Engineer: An isoleucine stands out from a helix of our target, a bacterial 4Fe-4S ferredoxin-type domain-containing protein, and faces both helices of a 67-residue minibinder.

The target sequence is: MAHLITEKCVGCGVCAIKCPVSAISGERKKMYFIDVNFCIDCSVCGRYCPQSAIVNSLGEVIERISPQEMPKAIVNINDCNGCENCVGICPFGSLTLIKYPHGESFDKVVKVDFKKCVGCGLCEEICIKRAIRIEERVSVGIKEGEGYQKMD

The starting binder is: NSKEEKREIVYYIIKAMIKILRELEKEVKKKKDDDDDDDAEEKEKEVKEFRRLIIRIFRKLMKIIEA

Backbone model:
């Protein structure tokens, strides 16, 4: 099942830029289109659409949300094994491998750059350790390099 | 259990494909560093297409395991 772009689309192109699988194409100032064969049904395009022109597979409009409310990937560093699959699959460079102190040594874990993350869920889906969750409402106090946060 | 073992196999297959994706991304960066923007755009298209392929294969394999 896939999202669809309606005739409310004015051709701004934001959805194509933000699509994690590059399933959206079109021409500026004209209607854009979602390739239903590649769509992963993540709603990111709708959350960024300034015209709320995108509906999910049930026909429901996905409303634009503010950047502060955009879902983000959150890494539990206690579960992460540093395999880097999420780093590689993310098209936005939102995840990086870091060294995290652990006793006299360190663990390799990933951190999330919340400025780059669109909240699509690819990293969560391919994480075999289930160390990544897509969370709404990023907790105050999450800092670059921590990769972990609590829900408010 | 047998499903968990199959998931680990899928994981390693996907890891190999992601390694290739990362090499393609390095080629894009090299072409940009060489100021070869037309070749960089062409390679970026290849990267996008390969990422979609990885995700599609991953989902198909996970669906087979669950069946």
């Amino acid at each position: 099942m896939a999202h669809l772009i309606t005739e409310k689309c004015v051709g701004c192109g934001v959805c194509a830029i933000k699509c994690p699988v590059s399933a959206i194409s079109g021409e500026r100032k004209k209607m854009y289109f979602i390739d239903v064969n590649f769509c992963i049904d993540c709603s990111v395009c709708g959350r960024y659409c300034p015209q709320s022109a995108i509906v999910n597979s049930l026909g429901e409009v996905i409303e634009r949300i503010s950047p502060q409310e955009m879902p983000k990937a959150i890494v539990n560093i206690n579960d992460c094994n540093g395999c880097e699959n999420c780093v590689g699959i993310c098209p936005f460079g939102s995840l990086t491998l870091i060294k995290y102190p652990h006793g006299e040594s360190f663990d390799k874990v990933v951190k999330v750059d919340f400025k780059k993350c669109v909240g699509c869920g690819l990293c969560e889906e391919i994480c075999i350790k289930r160390a990544i969750r897509i969370e709404e409402r990023v907790s105050v106090g999450i800092k670059e390099g921590e990769g972990y946060q609590k829900m408010d | 259990n047998s499903k968990e073992e199959k998931r680990e196999i899928v994981y390693y297959i996907i890891k190999a494909m992601i390694k290739i994706l990362r090499e393609l991304e390095k080629e894009v960066k090299k072409k940009k560093d060489d100021d070869d923007d037309d070749d960089a755009e062409e390679k970026e298209k290849e990267v996008k297409e390969f990422r979609r392929l990885i995700i599609r294969i991953f989902r198909k394999l996970m669906k087979i395991i669950e069946a």

What kind of evidence do we have?

Analyst: Every structure and every effect on binding here is computed by a model, and none is measured. That isoleucine is the target's Ile89. Each variant is compared with the parent, the best design so far. Edited residues always belong to the binder, and the residues they contact belong to the target.

Engineer: Take Tyr11 to Ala with Lys48 to Tyr. Tyr11 rests against Cys83 and Ile128, and Lys48 against Ser22.

Analyst: The pair is predicted to diminish binding, so the parent stays. Tyr48 hydrogen-bonds to Ser22, but Ala11 only grazes Asn85. Losing the ring's nonpolar surface may outweigh the new bond.

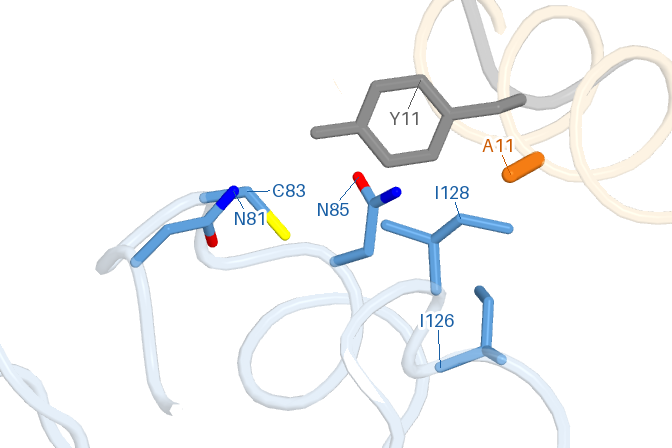
Tyr11 to Ala near Cys83, Asn85 and Ile128, with the old side chain gray, the new one orange and target residues blue. Dashes in these pictures mark polar contacts in a single prediction; the discussion ignores those that don't recur across predictions.

Engineer: What about Tyr11 to Asp, Ile55 to Val and Arg59 to Lys? Ile55 meets Ile89 and Leu122, while Arg59 contacts Ile40 and forms a salt bridge with Glu125.

Analyst: They are predicted to diminish binding too. Val55 keeps its partners and adds Val21, and Lys59 keeps the bridge but packs less against Glu125. Asp11 retains only Ile128, probably a poor neighbor for a charge.

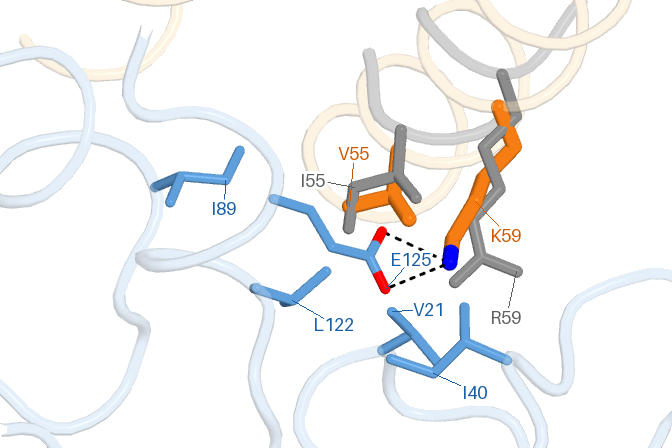
Ile55 to Val and Arg59 to Lys among Val21, Ile40, Ile89, Leu122 and Glu125.

Engineer: And Ile14 to Val, Lys15 to Ser and Glu25 to Lys? Lys15 lies against Asn85, and the others have no stable contact.

Analyst: This set is predicted to boost binding and becomes the parent. Val14 brushes Ile126, Ser15 hydrogen-bonds to Asn85, and Lys25 bonds to the backbone of Val87, Gly88 and Cys90. Free carbonyls at a helix's end suit a positive side chain, though the edits share the credit.

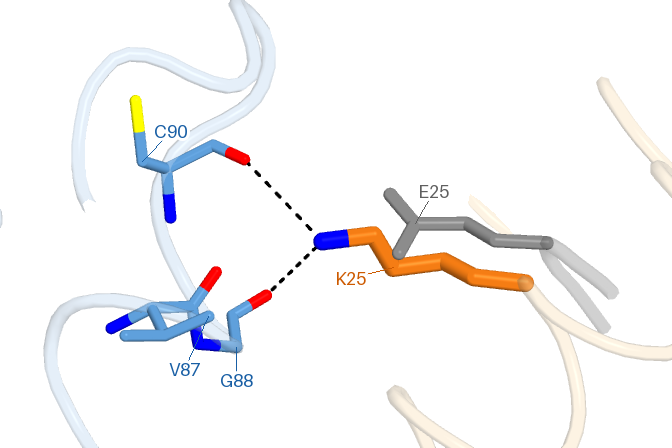
Glu25 to Lys beside Val87, Gly88 and Cys90.

Engineer: Consider Phe58 to Lys with Glu66 to Asn. Phe58 covers Glu125 and Ile126, while Glu66 stays clear of the target.

Analyst: The variant is predicted to boost binding, and both edits carry forward. Lys58 makes a salt bridge with Glu125 and bonds to its backbone, while the binder's Val14 and Ile18 settle against Ile126. Asn66 makes no lasting contact, so charge pairing is the likelier cause.

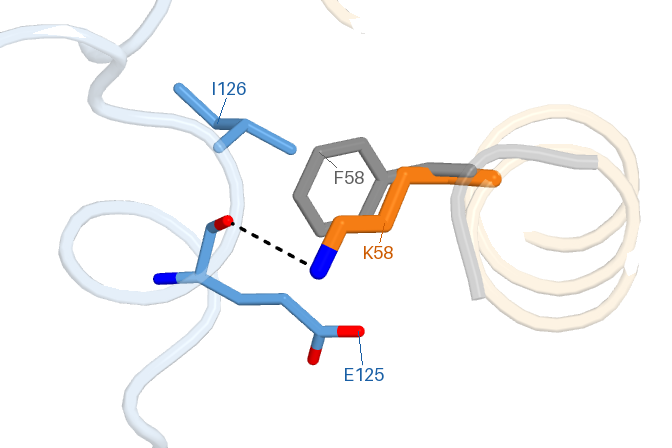
Phe58 to Lys beside Glu125 and Ile126.

Engineer: How do Asn1 to Pro and Arg51 to Thr fare? Asn1 is off the interface. Arg51 lies along Ile89 and Pro91, hydrogen-bonding to the Ile89 backbone.

Analyst: They are predicted to diminish binding sharply and are dropped. Pro1 remains away from the target. Thr51 seems too short for that bond and only skims Val21, Ile89 and Leu122. The binder's Ile54 and Ile55 also lose Ile89.

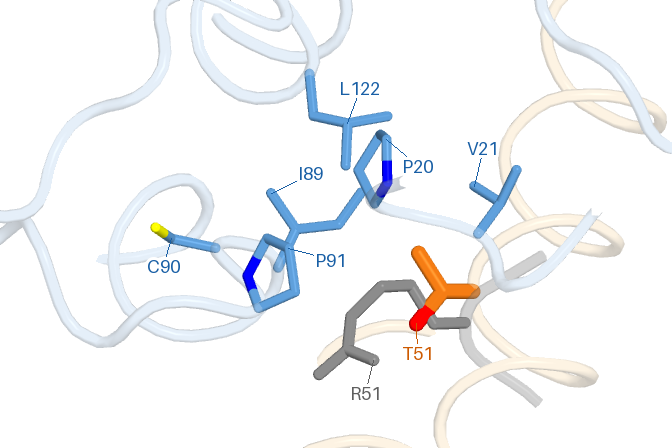
Arg51 to Thr near Val21, Ile89, Pro91 and Leu122.

Engineer: What of Arg7 to Gln, Lys48 to Leu and Arg52 to Met? Arg7 bonds to the Ile128 backbone, near the like-charged Arg130. Lys48 touches Ser22, and Arg52 bonds to that serine's backbone while contacting Val21 and Phe38.

Analyst: Together they are predicted to diminish binding. Leu48 and Met52 preserve the packing, but methionine cannot replace arginine's hydrogen bond, and Gln7 disengages. The lost backbone bonds are a plausible cost.

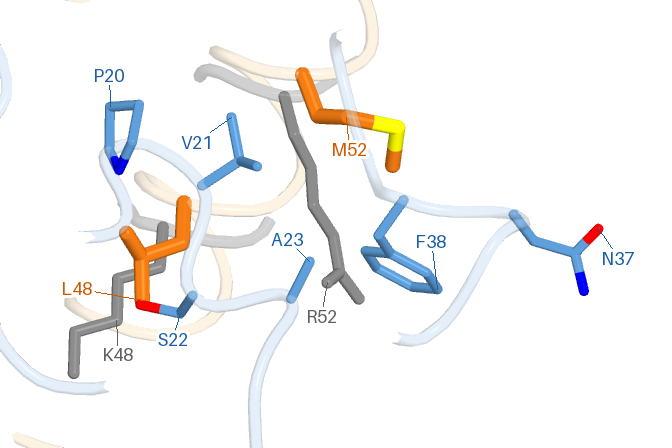
Arg52 to Met and Lys48 to Leu near Val21, Ser22 and Phe38.

Engineer: Suppose we change Leu21 to Gln and Lys48 to Gly. Leu21 sits against Ile89, and Lys48 against Ser22.

Analyst: That is predicted to diminish binding greatly. Gln21 just reaches Gly88, and Gly48 loses contact. Ile89 probably prefers a nonpolar neighbor, and glycine may also loosen the binder's second helix.

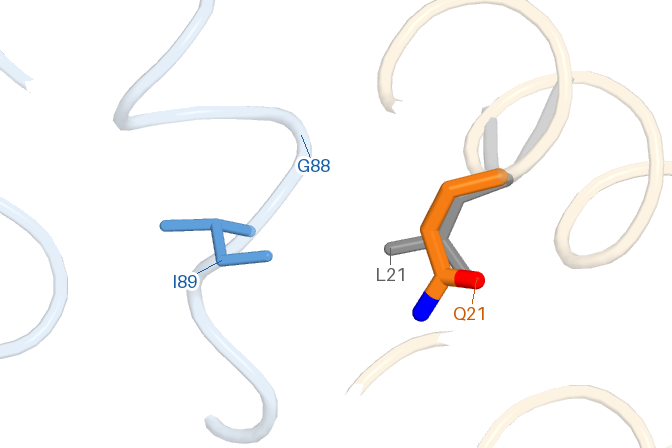
Leu21 to Gln beside Gly88 and Ile89.

Engineer: And Tyr11 to Glu with Ile55 to Tyr? In this parent, Tyr11 spans Ile126, Cys127 and Ile128 and bonds to the Glu125 backbone. Ile55 meets Ile89 and Leu122.

Analyst: Again the edits are predicted to diminish binding by a wide margin. Glu11 holds only Ile128. Tyr55 keeps Leu122 but trades Ile89 for Ile40 and Glu125, suggesting that the ring fits poorly in isoleucine's place.

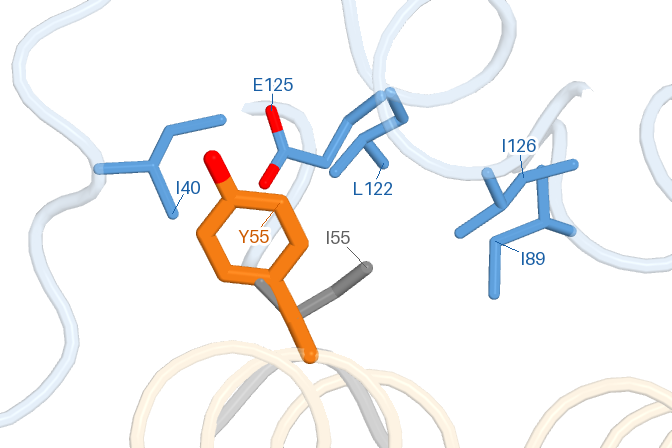
Ile55 to Tyr among Ile40, Ile89, Leu122 and Glu125.

Engineer: What happens with Leu21 to Tyr, Arg22 to Thr and Arg51 to Gln? Leu21 and Arg51 both contact Ile89, and Arg22 lies by Gly88 with a salt bridge to Glu84.

Analyst: The combination is predicted to diminish binding. Tyr21 covers Gly88 and Ile89, but Thr22 gives up the bridge, and Gln51 shifts to Val21 and the Pro20 backbone. Those contacts apparently fall short of replacing the arginines.

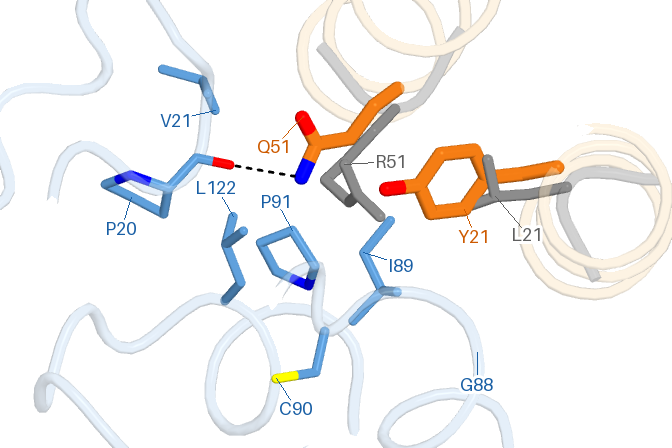
Arg51 to Gln and Leu21 to Tyr near Pro20, Val21, Gly88 and Ile89.

Engineer: How about Arg7 to Glu with Ile55 to Tyr? Arg7 bonds to the Ile128 backbone near Arg130, and Ile55 touches Ile89 and Leu122.

Analyst: This pairing is predicted to diminish binding steeply. Glu7 gains a salt bridge with Arg130 but loses the backbone bond. Tyr55 again leaves Ile89, and the binder's Arg59 loses Ile40. The tyrosine is a suspect in both large drops, though neither variant isolates it.

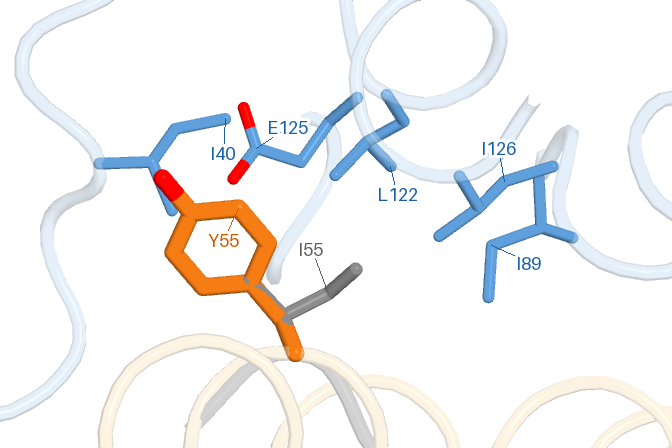
Ile55 to Tyr with Ile40, Ile89, Leu122 and Ile126 nearby.

Engineer: Take Ser15 to Leu, Lys48 to Gln and Arg56 to Leu. Ser15 bonds to Asn85, Lys48 meets Ser22, and Arg56 lightly touches Asn37 and Phe38.

Analyst: The trio is predicted to diminish binding markedly. Gln48 bonds to Ser22, but Leu56 loses contact and Leu15 hardly meets Asn85. The binder's Tyr11 also loses Glu125, Ile126 and Cys127. Leucine may suit the polar Asn85 poorly.

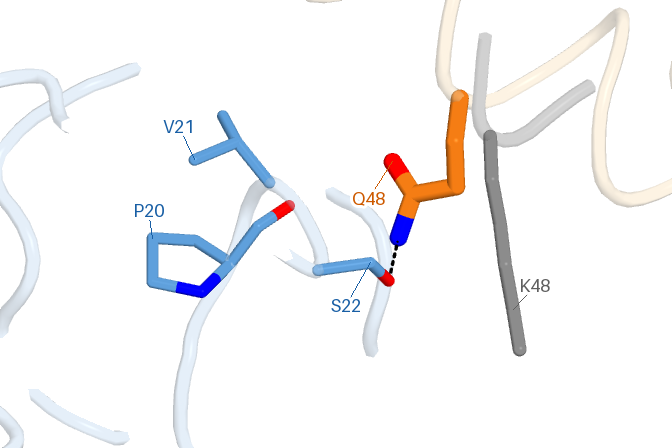
Lys48 to Gln near Pro20, Val21 and Ser22.

Engineer: And Arg7 to Tyr with Arg59 to Ile? Arg7 bonds to the backbone of Ile128, and Arg59 to that of Ile40 while pairing with Glu125.

Analyst: Swapping both is predicted to diminish binding. Tyr7 grazes Ile128, and Ile59 makes only faint contact with Glu125. Losing the backbone bonds and salt bridge is the likely reason.

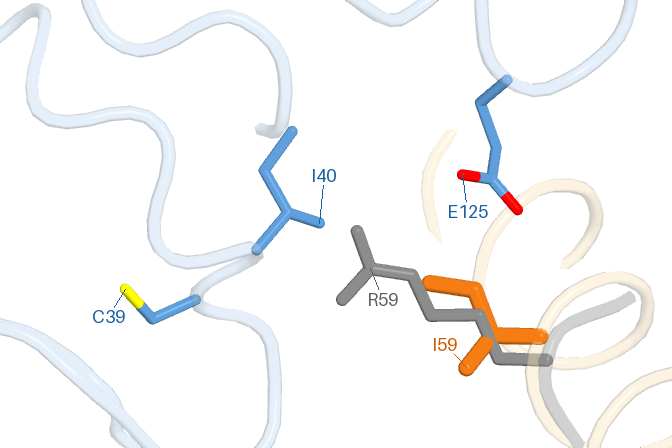
Arg59 to Ile near Cys39, Ile40 and Glu125.

Engineer: What about Glu4 to Val, Leu21 to Asn and Arg51 to Met? Glu4 brushes Arg130, Leu21 contacts Ile89, and Arg51 bonds to the Ile89 backbone.

Analyst: These are predicted to diminish binding severely. Val4 loses contact, Asn21 only skims Gly88, and Met51 rests against Val21 and Pro91 without a hydrogen bond. Neither Asn21 nor Met51 holds Ile89, which probably matters most.

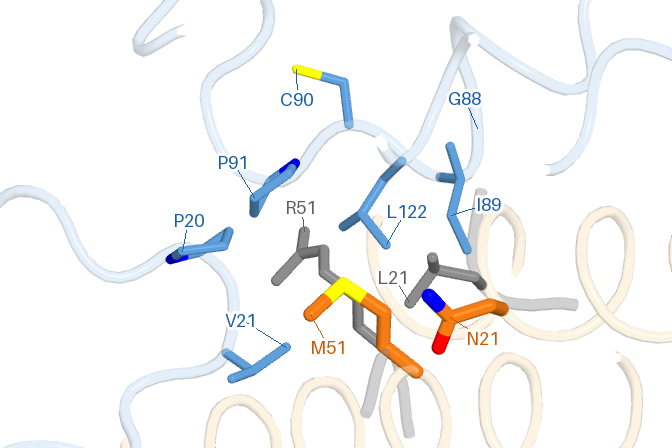
Arg51 to Met and Leu21 to Asn near Val21, Gly88, Ile89 and Pro91.

Engineer: Consider Leu21 to Met with Arg59 to Met. Leu21 touches Ile89, and Arg59 links Ile40 and Glu125.

Analyst: The methionines are predicted to diminish binding heavily. Met21 keeps Ile89, while Met59 lies against Glu125 with no salt bridge or bond to Ile40. The binder's Val14 and Ile18 also leave Ile126, so the cost may extend beyond the edited positions.

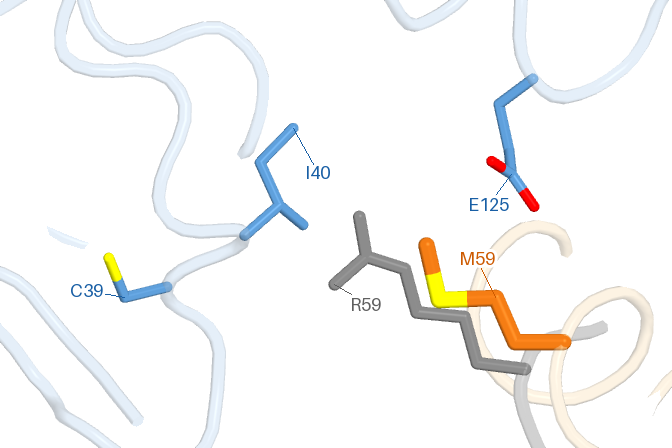
Arg59 to Met beside Cys39, Ile40 and Glu125.

Engineer: And Glu4 to Asp with Glu8 to Lys? Glu4 just reaches Arg130, and Glu8 just reaches Ile128.

Analyst: Predicted binding is essentially unchanged, and the parent stays. Asp4 loses contact and Lys8 still grazes Ile128, so both positions look peripheral. The binder's Tyr11 loses Glu125, Ile126 and Cys127 here too, which cautions against blaming earlier drops on that shift alone.

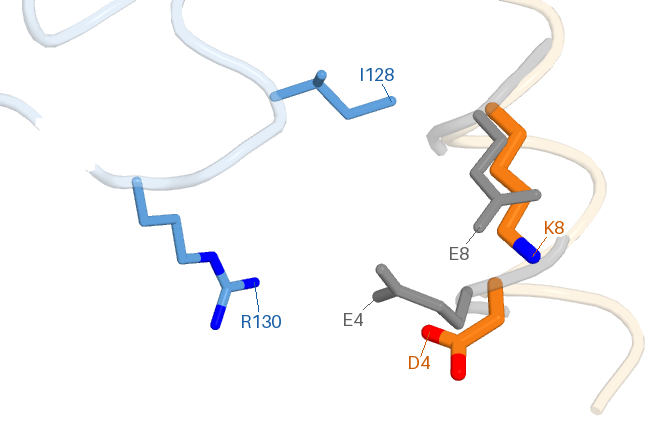
Glu8 to Lys and Glu4 to Asp near Ile128 and Arg130.

Engineer: What of Arg22 to Leu, Arg51 to Glu and Arg59 to Lys? Arg22 pairs with Glu84, Arg51 bonds to the Ile89 backbone, and Arg59 joins Ile40 and Glu125.

Analyst: The set is predicted to diminish binding strongly. Leu22 keeps only Gly88, Glu51 brushes Ile89 and Pro91, and Lys59 scarcely reaches Glu125. A carboxylate cannot donate a hydrogen bond to a carbonyl, and the lost salt bridges probably add to the cost.

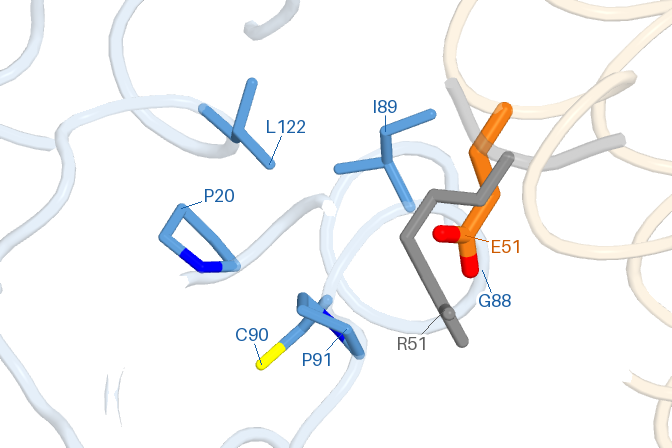
Arg51 to Glu near Gly88, Ile89 and Pro91.

Engineer: Which design is best overall?

Analyst: The one carrying Ile14 to Val, Lys15 to Ser, Glu25 to Lys, Phe58 to Lys and Glu66 to Asn. It is predicted to bind far better than the start, with a confidently modelled interface.

Its sequence is: NSKEEKREIVYYIVSAMIKILRELKKEVKKKKDDDDDDDAEEKEKEVKEFRRLIIRIKRKLMKIINA

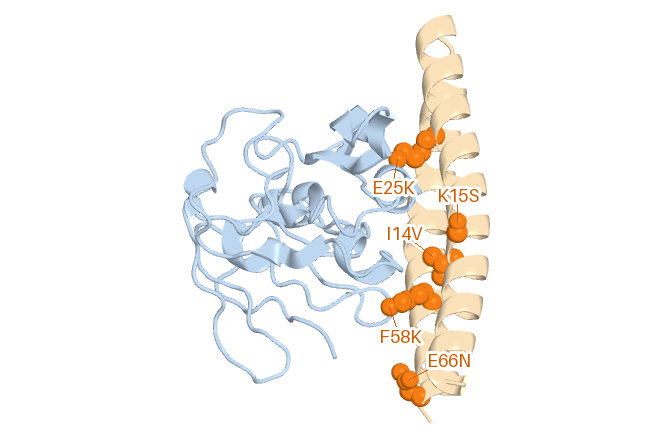
The whole final complex, with the target pale blue, the binder pale orange and the side chains that differ from the start as orange spheres.

Engineer: So what does this target want from a binder?

Analyst: The predictions favor a nonpolar core, with the binder's Ile18, Leu21, Ile54 and Ile55 around Ile89, and Tyr11 and Val14 at Ile126. Around it they favor long, positive side chains: Lys58 and Arg59 for Glu125, Arg22 for Glu84, and Arg7, Lys25, Arg51 and Arg52 for exposed backbone. A small polar residue at binder position 15 suits Asn85.

Since the edits come in groups, each preference is an inference. The predictions argue against replacing Arg51 or Arg59, and against alanine or acids at binder position 11, polar amides at 21 and tyrosine at 55.